Side-chain recognition between a minibinder and an ArsR-type protein

The target, a bacterial HTH ArsR-type domain-containing protein: MIVLSNDCFIKGVATIKNKEMLHDHGQDLSYVLKCMPDVQFFLDGAAVFQQLCDGSRLRILWLLCHCEECGHNISAALGMSPASVSHHLKTLKLHELIKSRRVGKEVYYSLADSEKARLVHQMVDDFFKMSCPLKGL

The starting binder, 65 residues long: GPGLSAEEYVDANIALLSLDEQEAILEATEDPDLRRRALRAFRDFAREMADEPTEDERALWRRFD

Folding the sequences together gives this model.
């Protein structure tokens, strides 16, 4: 039993907490933690991944990874109600995964130019590769 | 009850509405307050989606101000 001054006790406790949380598995956890993004980056990433967690929204994303289309054509092609498509398009735009532009009298949607959208496109292509009808083209 | 108001219909379908559909809604909406709300919704959505309205959009909206 060690009776130490407050400075020694605080230093000892901090050392114990560090060692108690960090087991020696032959790797340097401190180095990994130095490379770790801050918490906000993980929260922002989770919000992006959450956009992939709705089947109808994912179908819209898949379509827009491969073409530019107006909302009425998206509704017709996917057999989704106009209101449902409108809701998902607004949500995807809010998260910067898609962009819009006006062409004549119509609004057209396509994948955004953001890094987030590029990574989503890559994930979608990789995930659906075995099921993609364009695989043989 | 009765059908959707112009504002309710616009809110539910805003991301799909073509300029021709916007015009049809504005022409069919007799209530001045409802028309103003629909115009606000069109302007807000256009600004949100493309930063700047097109001249065709501005011209349509001015006709019903």
């Amino acid at each position: 039993m060690i009776v130490l001054s407050n400075d020694c006790f605080i230093k000892g406790v901090a050392t114990i907490k560090n060692k108690e949380m960090l087991h020696d598995h032959g790797q340097d956890l401190s180095y990994v933690l130095k490379c770790m993004p801050d918490v906000q980056f993980f929260l922002d990433g989770a919000a992006v991944f959450q956009q992939l967690c709705d089947g109808s929204r994912l179908r819209i994303l898949w379509l827009l990874c491969h073409c530019e289309e107006c909302g009425h054509n998206i509704s017709a092609a996917l057999g989704m109600s106009p209101a449902s498509v409108s809701h998902h398009l607004k949500t995807l735009k809010l998260h910067e995964l898609i962009k819009s532009r006006r062409v004549g009298k119509e609004v057209y949607y396509s994948l955004a130019d953001s890094e987030k959208a590029r990574l989503v496109h890559q994930m979608v292509d990789d995930f659906f590769k075995m099921s993609c009808p364009l695989k043989g083209l | 009850g009765p059908g959707l108001s112009a504002e309710e219909y616009v809110d539910a379908n805003i991301a799909l509405l073509s300029l021709d559909e916007q015009e049809a809604i504005l022409e069919a909406t007799e209530d001045p307050d409802l028309r103003r709300r629909a115009l606000r919704a069109f302007r807000d959505f256009a600004r949100e989606m493309a930063d700047e309205p097109t001249e065709d959009e501005r011209a349509l909206w001015r006709r019903f101000d």

The site combined a helical surface of the target, including H72, P82, S86 and K90, with a strand-and-loop region running from K99 to Y109. Binder L16 lay against the helical surface, the neighbouring backbone hydrogen-bonded to target S86 and Y109, and binder D20 and E57 paired with target K105 and R102. All structures and binding effects described here were computed, and none was measured. Every substitution was made in the binder, on the running best.

The first step, S18D, left predicted affinity about the same. Binder S18 had rested against target E106, and aspartate kept that contact while bringing two negative charges together. Binder M49 also lost touch with target K90. Neither change had an evident cost, and the starting design remained the running best.

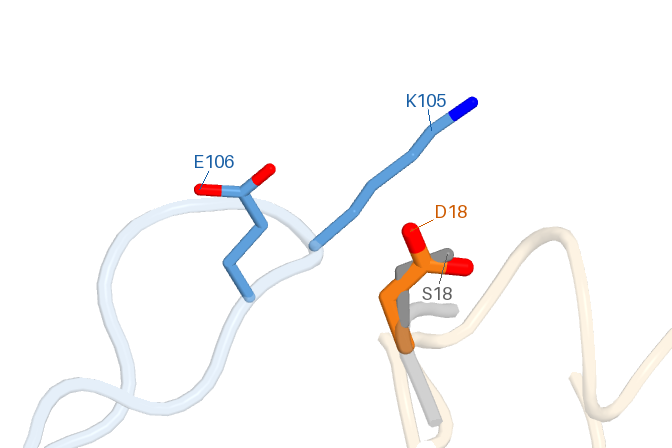
S18D beside target K105 and E106, with the old side chain gray, the new one orange and target residues blue. Dashes in these pictures mark polar contacts in a single prediction; the text counts only contacts that most of the models share.

E21N+A46M+A50P was strongly disfavored by the calculation. Binder E21 had hydrogen-bonded to target H72, while neither alanine had made steady contact. The variant could not be placed reliably on the target. Asparagine may have been too short, or proline too restrictive for the loop, but the substitutions were not separated.

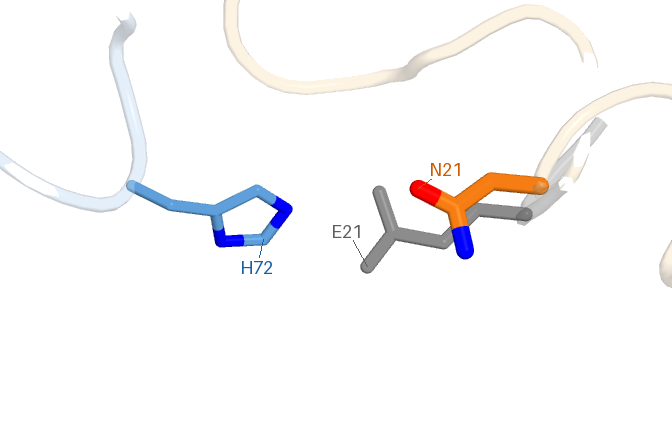
E21N with target H72.

L16K was predicted to weaken binding greatly. The binder's leucine had nestled against target G71, H72, P82, V85 and S86, and with lysine no dependable complex emerged. Burying a charge on this partly nonpolar patch probably cost too much in lost hydration.

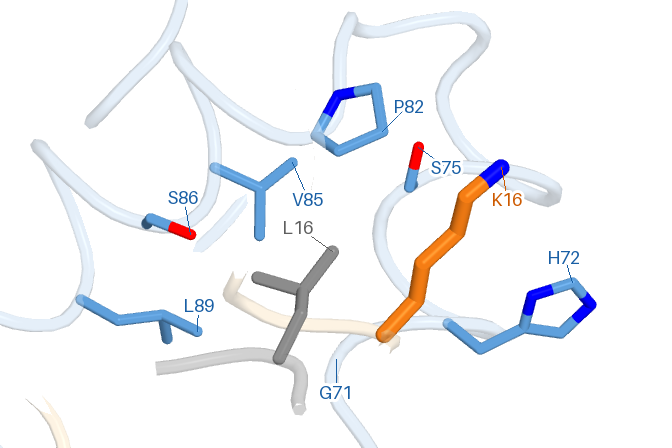
L16K among target G71, H72, S75, P82, V85, S86 and L89.

With E57Q, predicted affinity scarcely moved. The binder's salt bridge to target R102 became a hydrogen bond, and the side chains stayed together, suggesting that a neutral polar partner sufficed. The substitution was not retained.

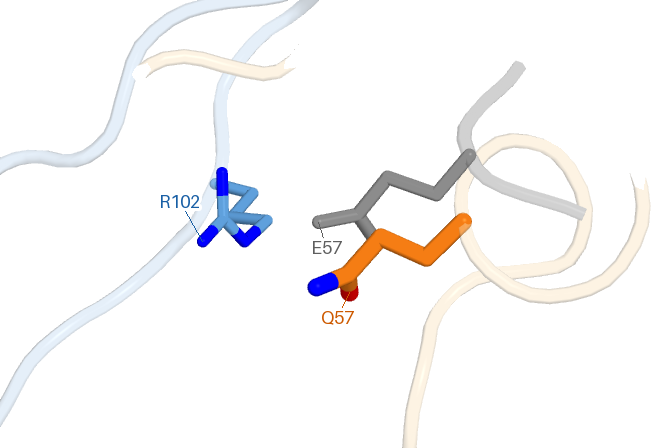
E57Q with target R102.

D20N+E48A lowered predicted affinity. Here too a salt bridge became a hydrogen bond, this time to target K105, and binder M49 drew away from target K90. Position 48 had no steady contact before or after. The lost charge pair was a plausible cause, although removing either acid could have reduced attraction to this basic site.

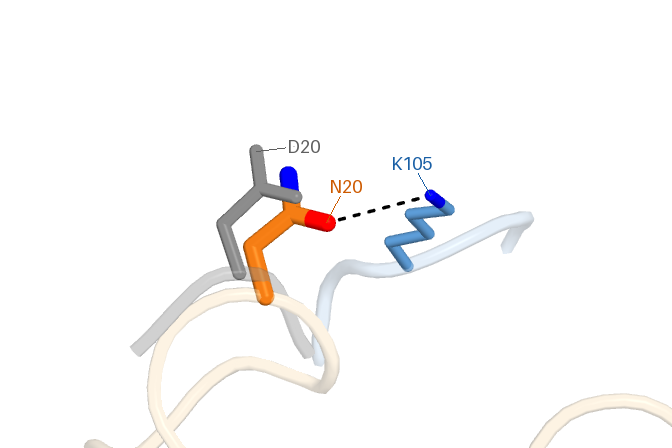
D20N with target K105.

Predicted affinity fell sharply with P2S+I14G+M49W. Binder I14 and M49 had both leaned on target K90, with M49 also reaching K93, whereas P2 had no lasting contact. The variant's placement was uncertain. Glycine could have removed packing and loosened the first helix, and tryptophan could have crowded the lysines.

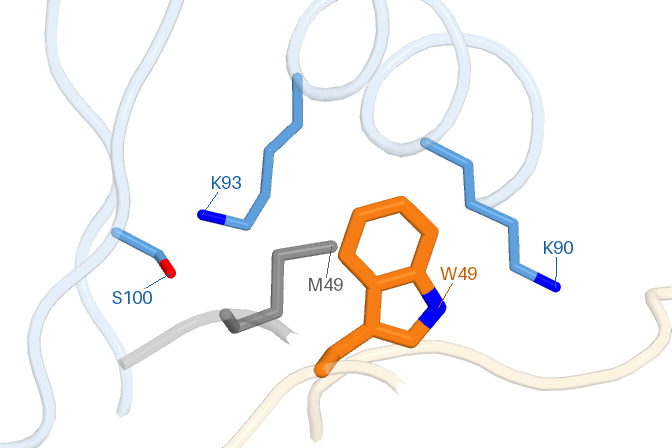
M49W near target K90, K93 and S100.

The calculation strongly disfavored F45V+A46W+E57Y, and found no convincing bound arrangement. Binder F45 had covered target K90 and E57 had paired with R102, while A46 had lacked a steady partner. Lost packing, added bulk or the replacement of the acid could each have contributed.

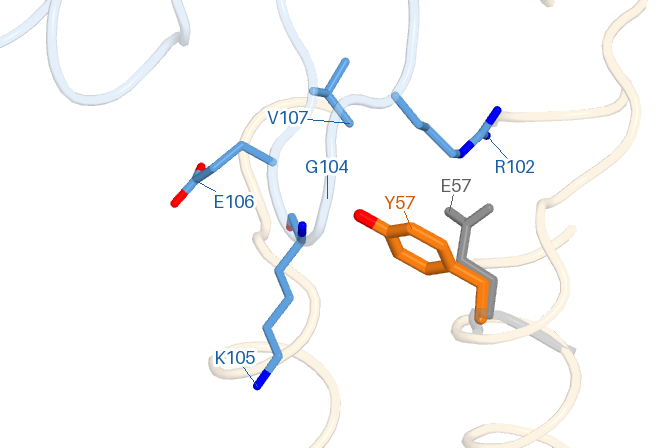
E57Y, laid onto the earlier design's pose, with target R102, G104, K105, E106 and V107.

A38V was predicted to strengthen binding and became the running best. Neither alanine nor valine at this position in the binder's third helix touched the target steadily. Elsewhere, binder A12 gained a backbone hydrogen bond to target S86, and M49 left K90. The effect appeared indirect, perhaps through altered packing within the binder.

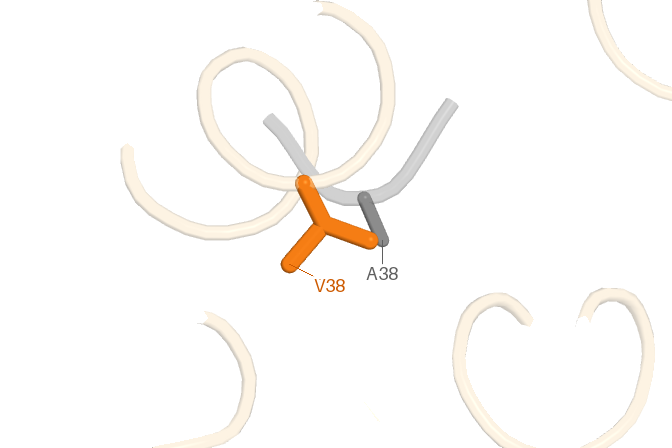
A38V, with no target residue close enough to be drawn.

L16Y+D20G+F45Y brought a large fall in predicted affinity. Binder Y16 kept the leucine's neighbours and hydrogen-bonded to target H72 and S86, and Y45 still lay on K90. Glycine gave up the salt bridge to target K105, although binder E23 formed one instead. Binder N13 and E48 gained contacts with target A83 and L94, while A12 lost its bond to S86. These exchanges did not readily explain so large a decline.

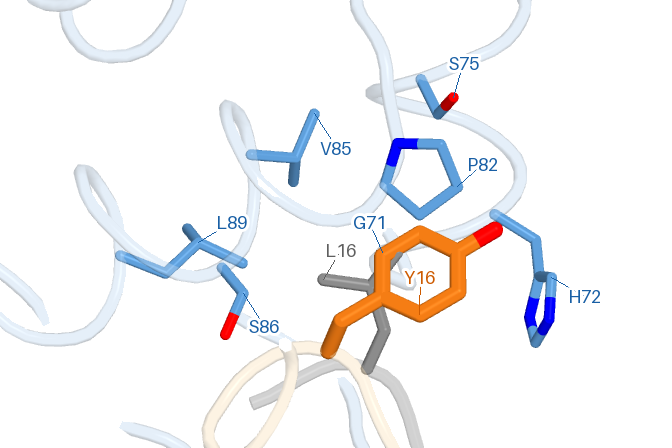
L16Y among target G71, H72, S75, P82, V85, S86 and L89.

A15S+L16Q was predicted to weaken binding severely. Binder A15 had fitted against target S86 and L89, its backbone bonded to S86 and Y109, beside the patch occupied by L16. The variant had no trustworthy docked structure. Two polar side chains probably suited this close-packed surface poorly, though their individual effects were unresolved.

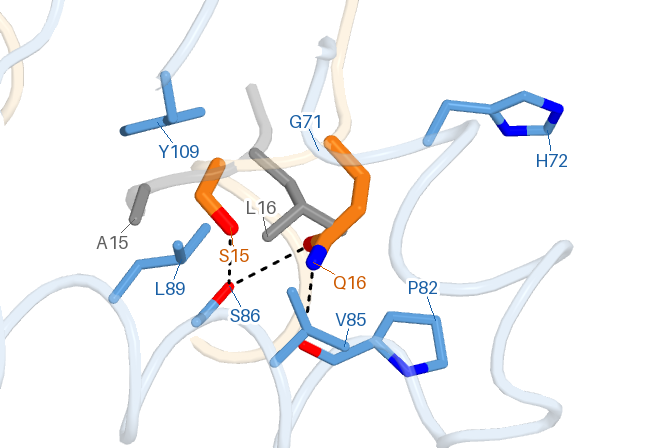
A15S+L16Q with target G71, H72, P82, V85, S86, L89 and Y109.

Predicted affinity rose with A50Q+E57D, which joined A38V in the running best. Binder position 50 still had no steady partner. The shorter acid at 57 kept the salt bridge to target R102 with less packing, and binder L19 now met that arginine. A better arrangement around R102 was possible, but neither substitution could be credited alone.

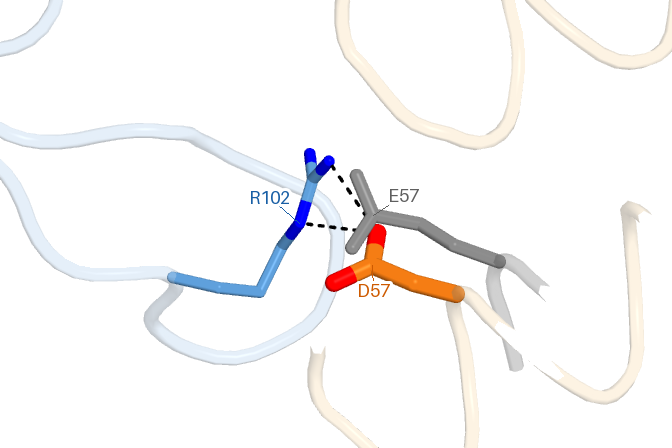
E57D with target R102.

D11E+I14V+L16H was heavily disfavored by the calculation. Binder D11 had only grazed target K90, I14 had packed against it, and L16 had occupied the patch by P82 and V85. No reliable complex was obtained. Polar histidine may have been a poor replacement for leucine, and valine may have offered K90 less cover.

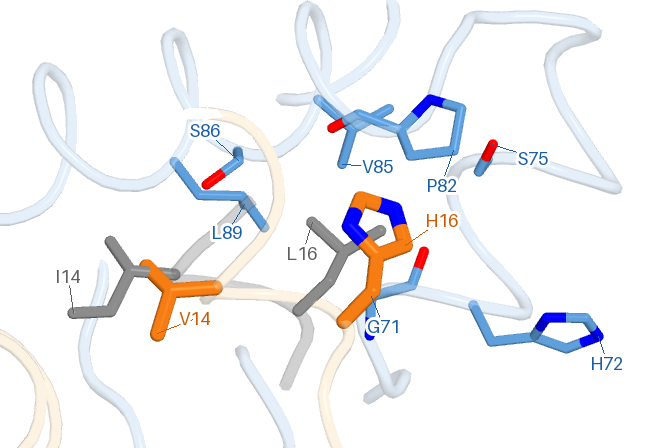
I14V+L16H with target G71, H72, S75, P82, V85, S86 and L89.

D65Q made no appreciable difference to predicted binding and was set aside. The binder's terminal residue had no steady contact with the target in either form.

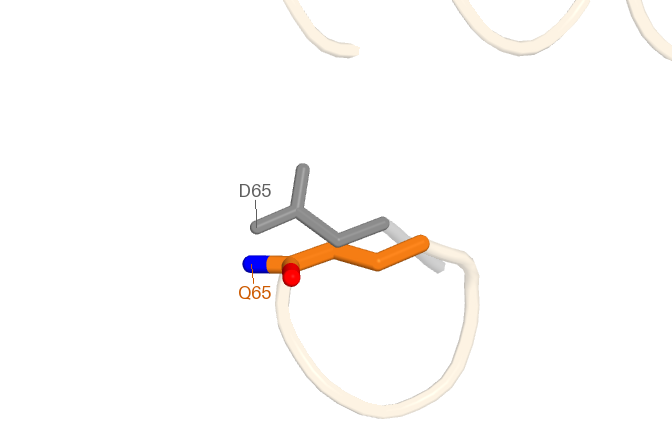
D65Q, with no target residue near enough to be shown.

R47E+Q50L+D65Q was favored by the calculation and was carried forward as the running best. Binder L50 packed against target S100, R101, R102 and V107, which glutamine had not engaged, while positions 47 and 65 remained without steady partners. Binder D51 exchanged a salt bridge with target K93 for a backbone-to-backbone hydrogen bond with S100. Binder S18 met target K105, and E21 lost its packing on H72. Leucine covering the strands' nonpolar atoms offered the simplest explanation, since D65Q alone had been neutral, but R47E could also have helped.

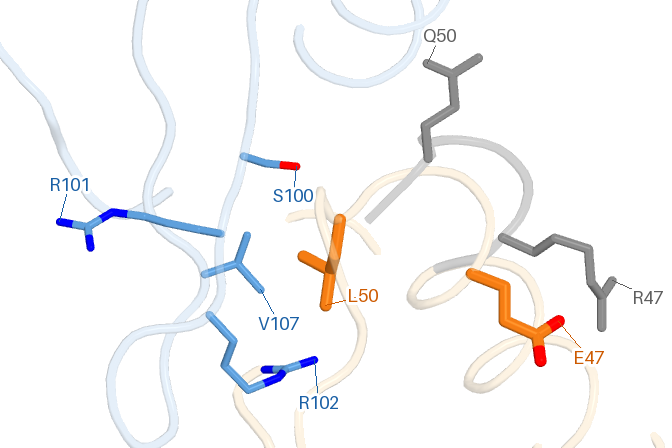
R47E+Q50L, with the old binder laid onto the new pose, near target S100, R101, R102 and V107.

With I14W+S18D, predicted affinity dropped steeply. Binder W14 lay on target V107, giving up the isoleucine's packing on K90 and backbone bond to S86, and D18 again approached the like charge of target E106. Binder D11 rearranged to bond with target S86 and form a salt bridge with K90, A12 touched A83, and L50 slipped off S100. Because S18D had been tolerated in the starting design, the bulky tryptophan was the likelier cause.

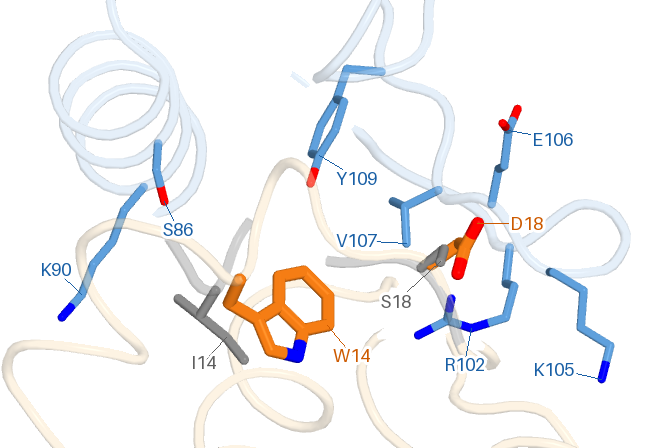
I14W+S18D with target S86, K90, R102, K105, E106, V107 and Y109.

L16Y+L19F+E21Q was predicted to weaken binding substantially. Binder Y16 reached target S75 but lost V85, S86 and the backbone bond to H72. Binder F19 held target K105 but not R102, and Q21 no longer bonded to H72. Although binder N13 gained target A83, S18 lost K105 and D51 lost S100. The larger rings may have unseated the binder across both parts of the site.

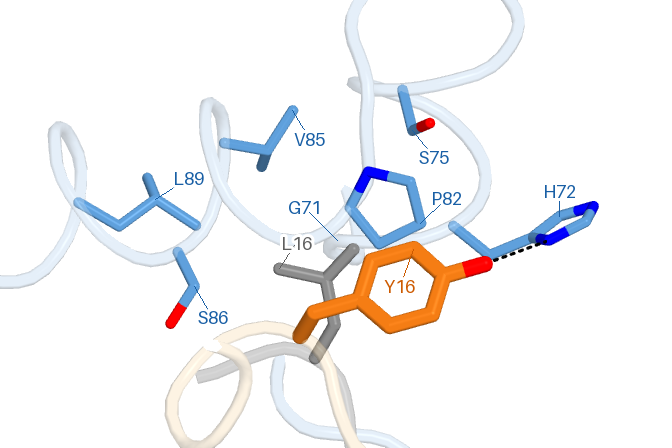
L16Y with target G71, H72, S75, P82, V85, S86 and L89.

The best design overall carried A38V+R47E+A50L+E57D+D65Q relative to the start. Its predicted affinity was much higher, and its interface was modelled with confidence.

Its sequence: GPGLSAEEYVDANIALLSLDEQEAILEATEDPDLRRRVLRAFRDFAEEMLDEPTEDDRALWRRFQ

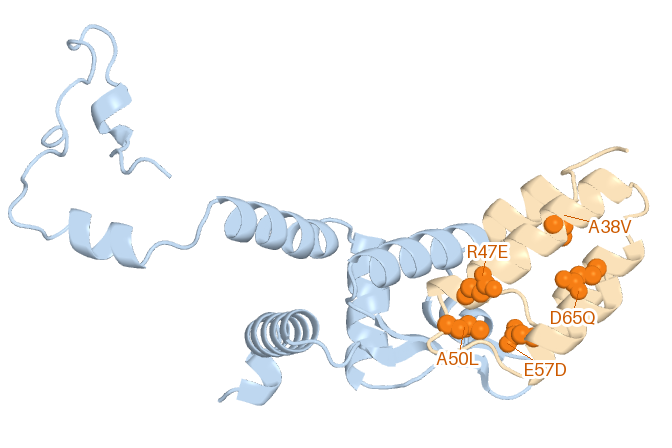
The final complex, with the target pale blue, the binder pale orange and side chains differing from the start as orange spheres.

The predictions favored a binder that held the target's helical surface with compact nonpolar side chains: I14 against K90, A15 against S86 and L89, and L16 on the patch around H72, P82 and V85. Backbone hydrogen bonds to target H72, S86, K90 and Y109 supported this fit, as did binder E21 at H72 and M49 across K90 and K93. On the strand-and-loop region, the favored design placed leucines at binder positions 19 and 50, made backbone bonds to target S100 and K105, and set D20 against K105. Binder position 57 accepted either an acid or glutamine opposite R102, and valine at 38 helped from outside the interface.

The clearest thing to avoid was lysine at binder position 16. Glutamine, histidine and tyrosine there, any replacement tried for I14, and loss of the charge at 20 also accompanied weaker predicted binding, though always in combination with other substitutions.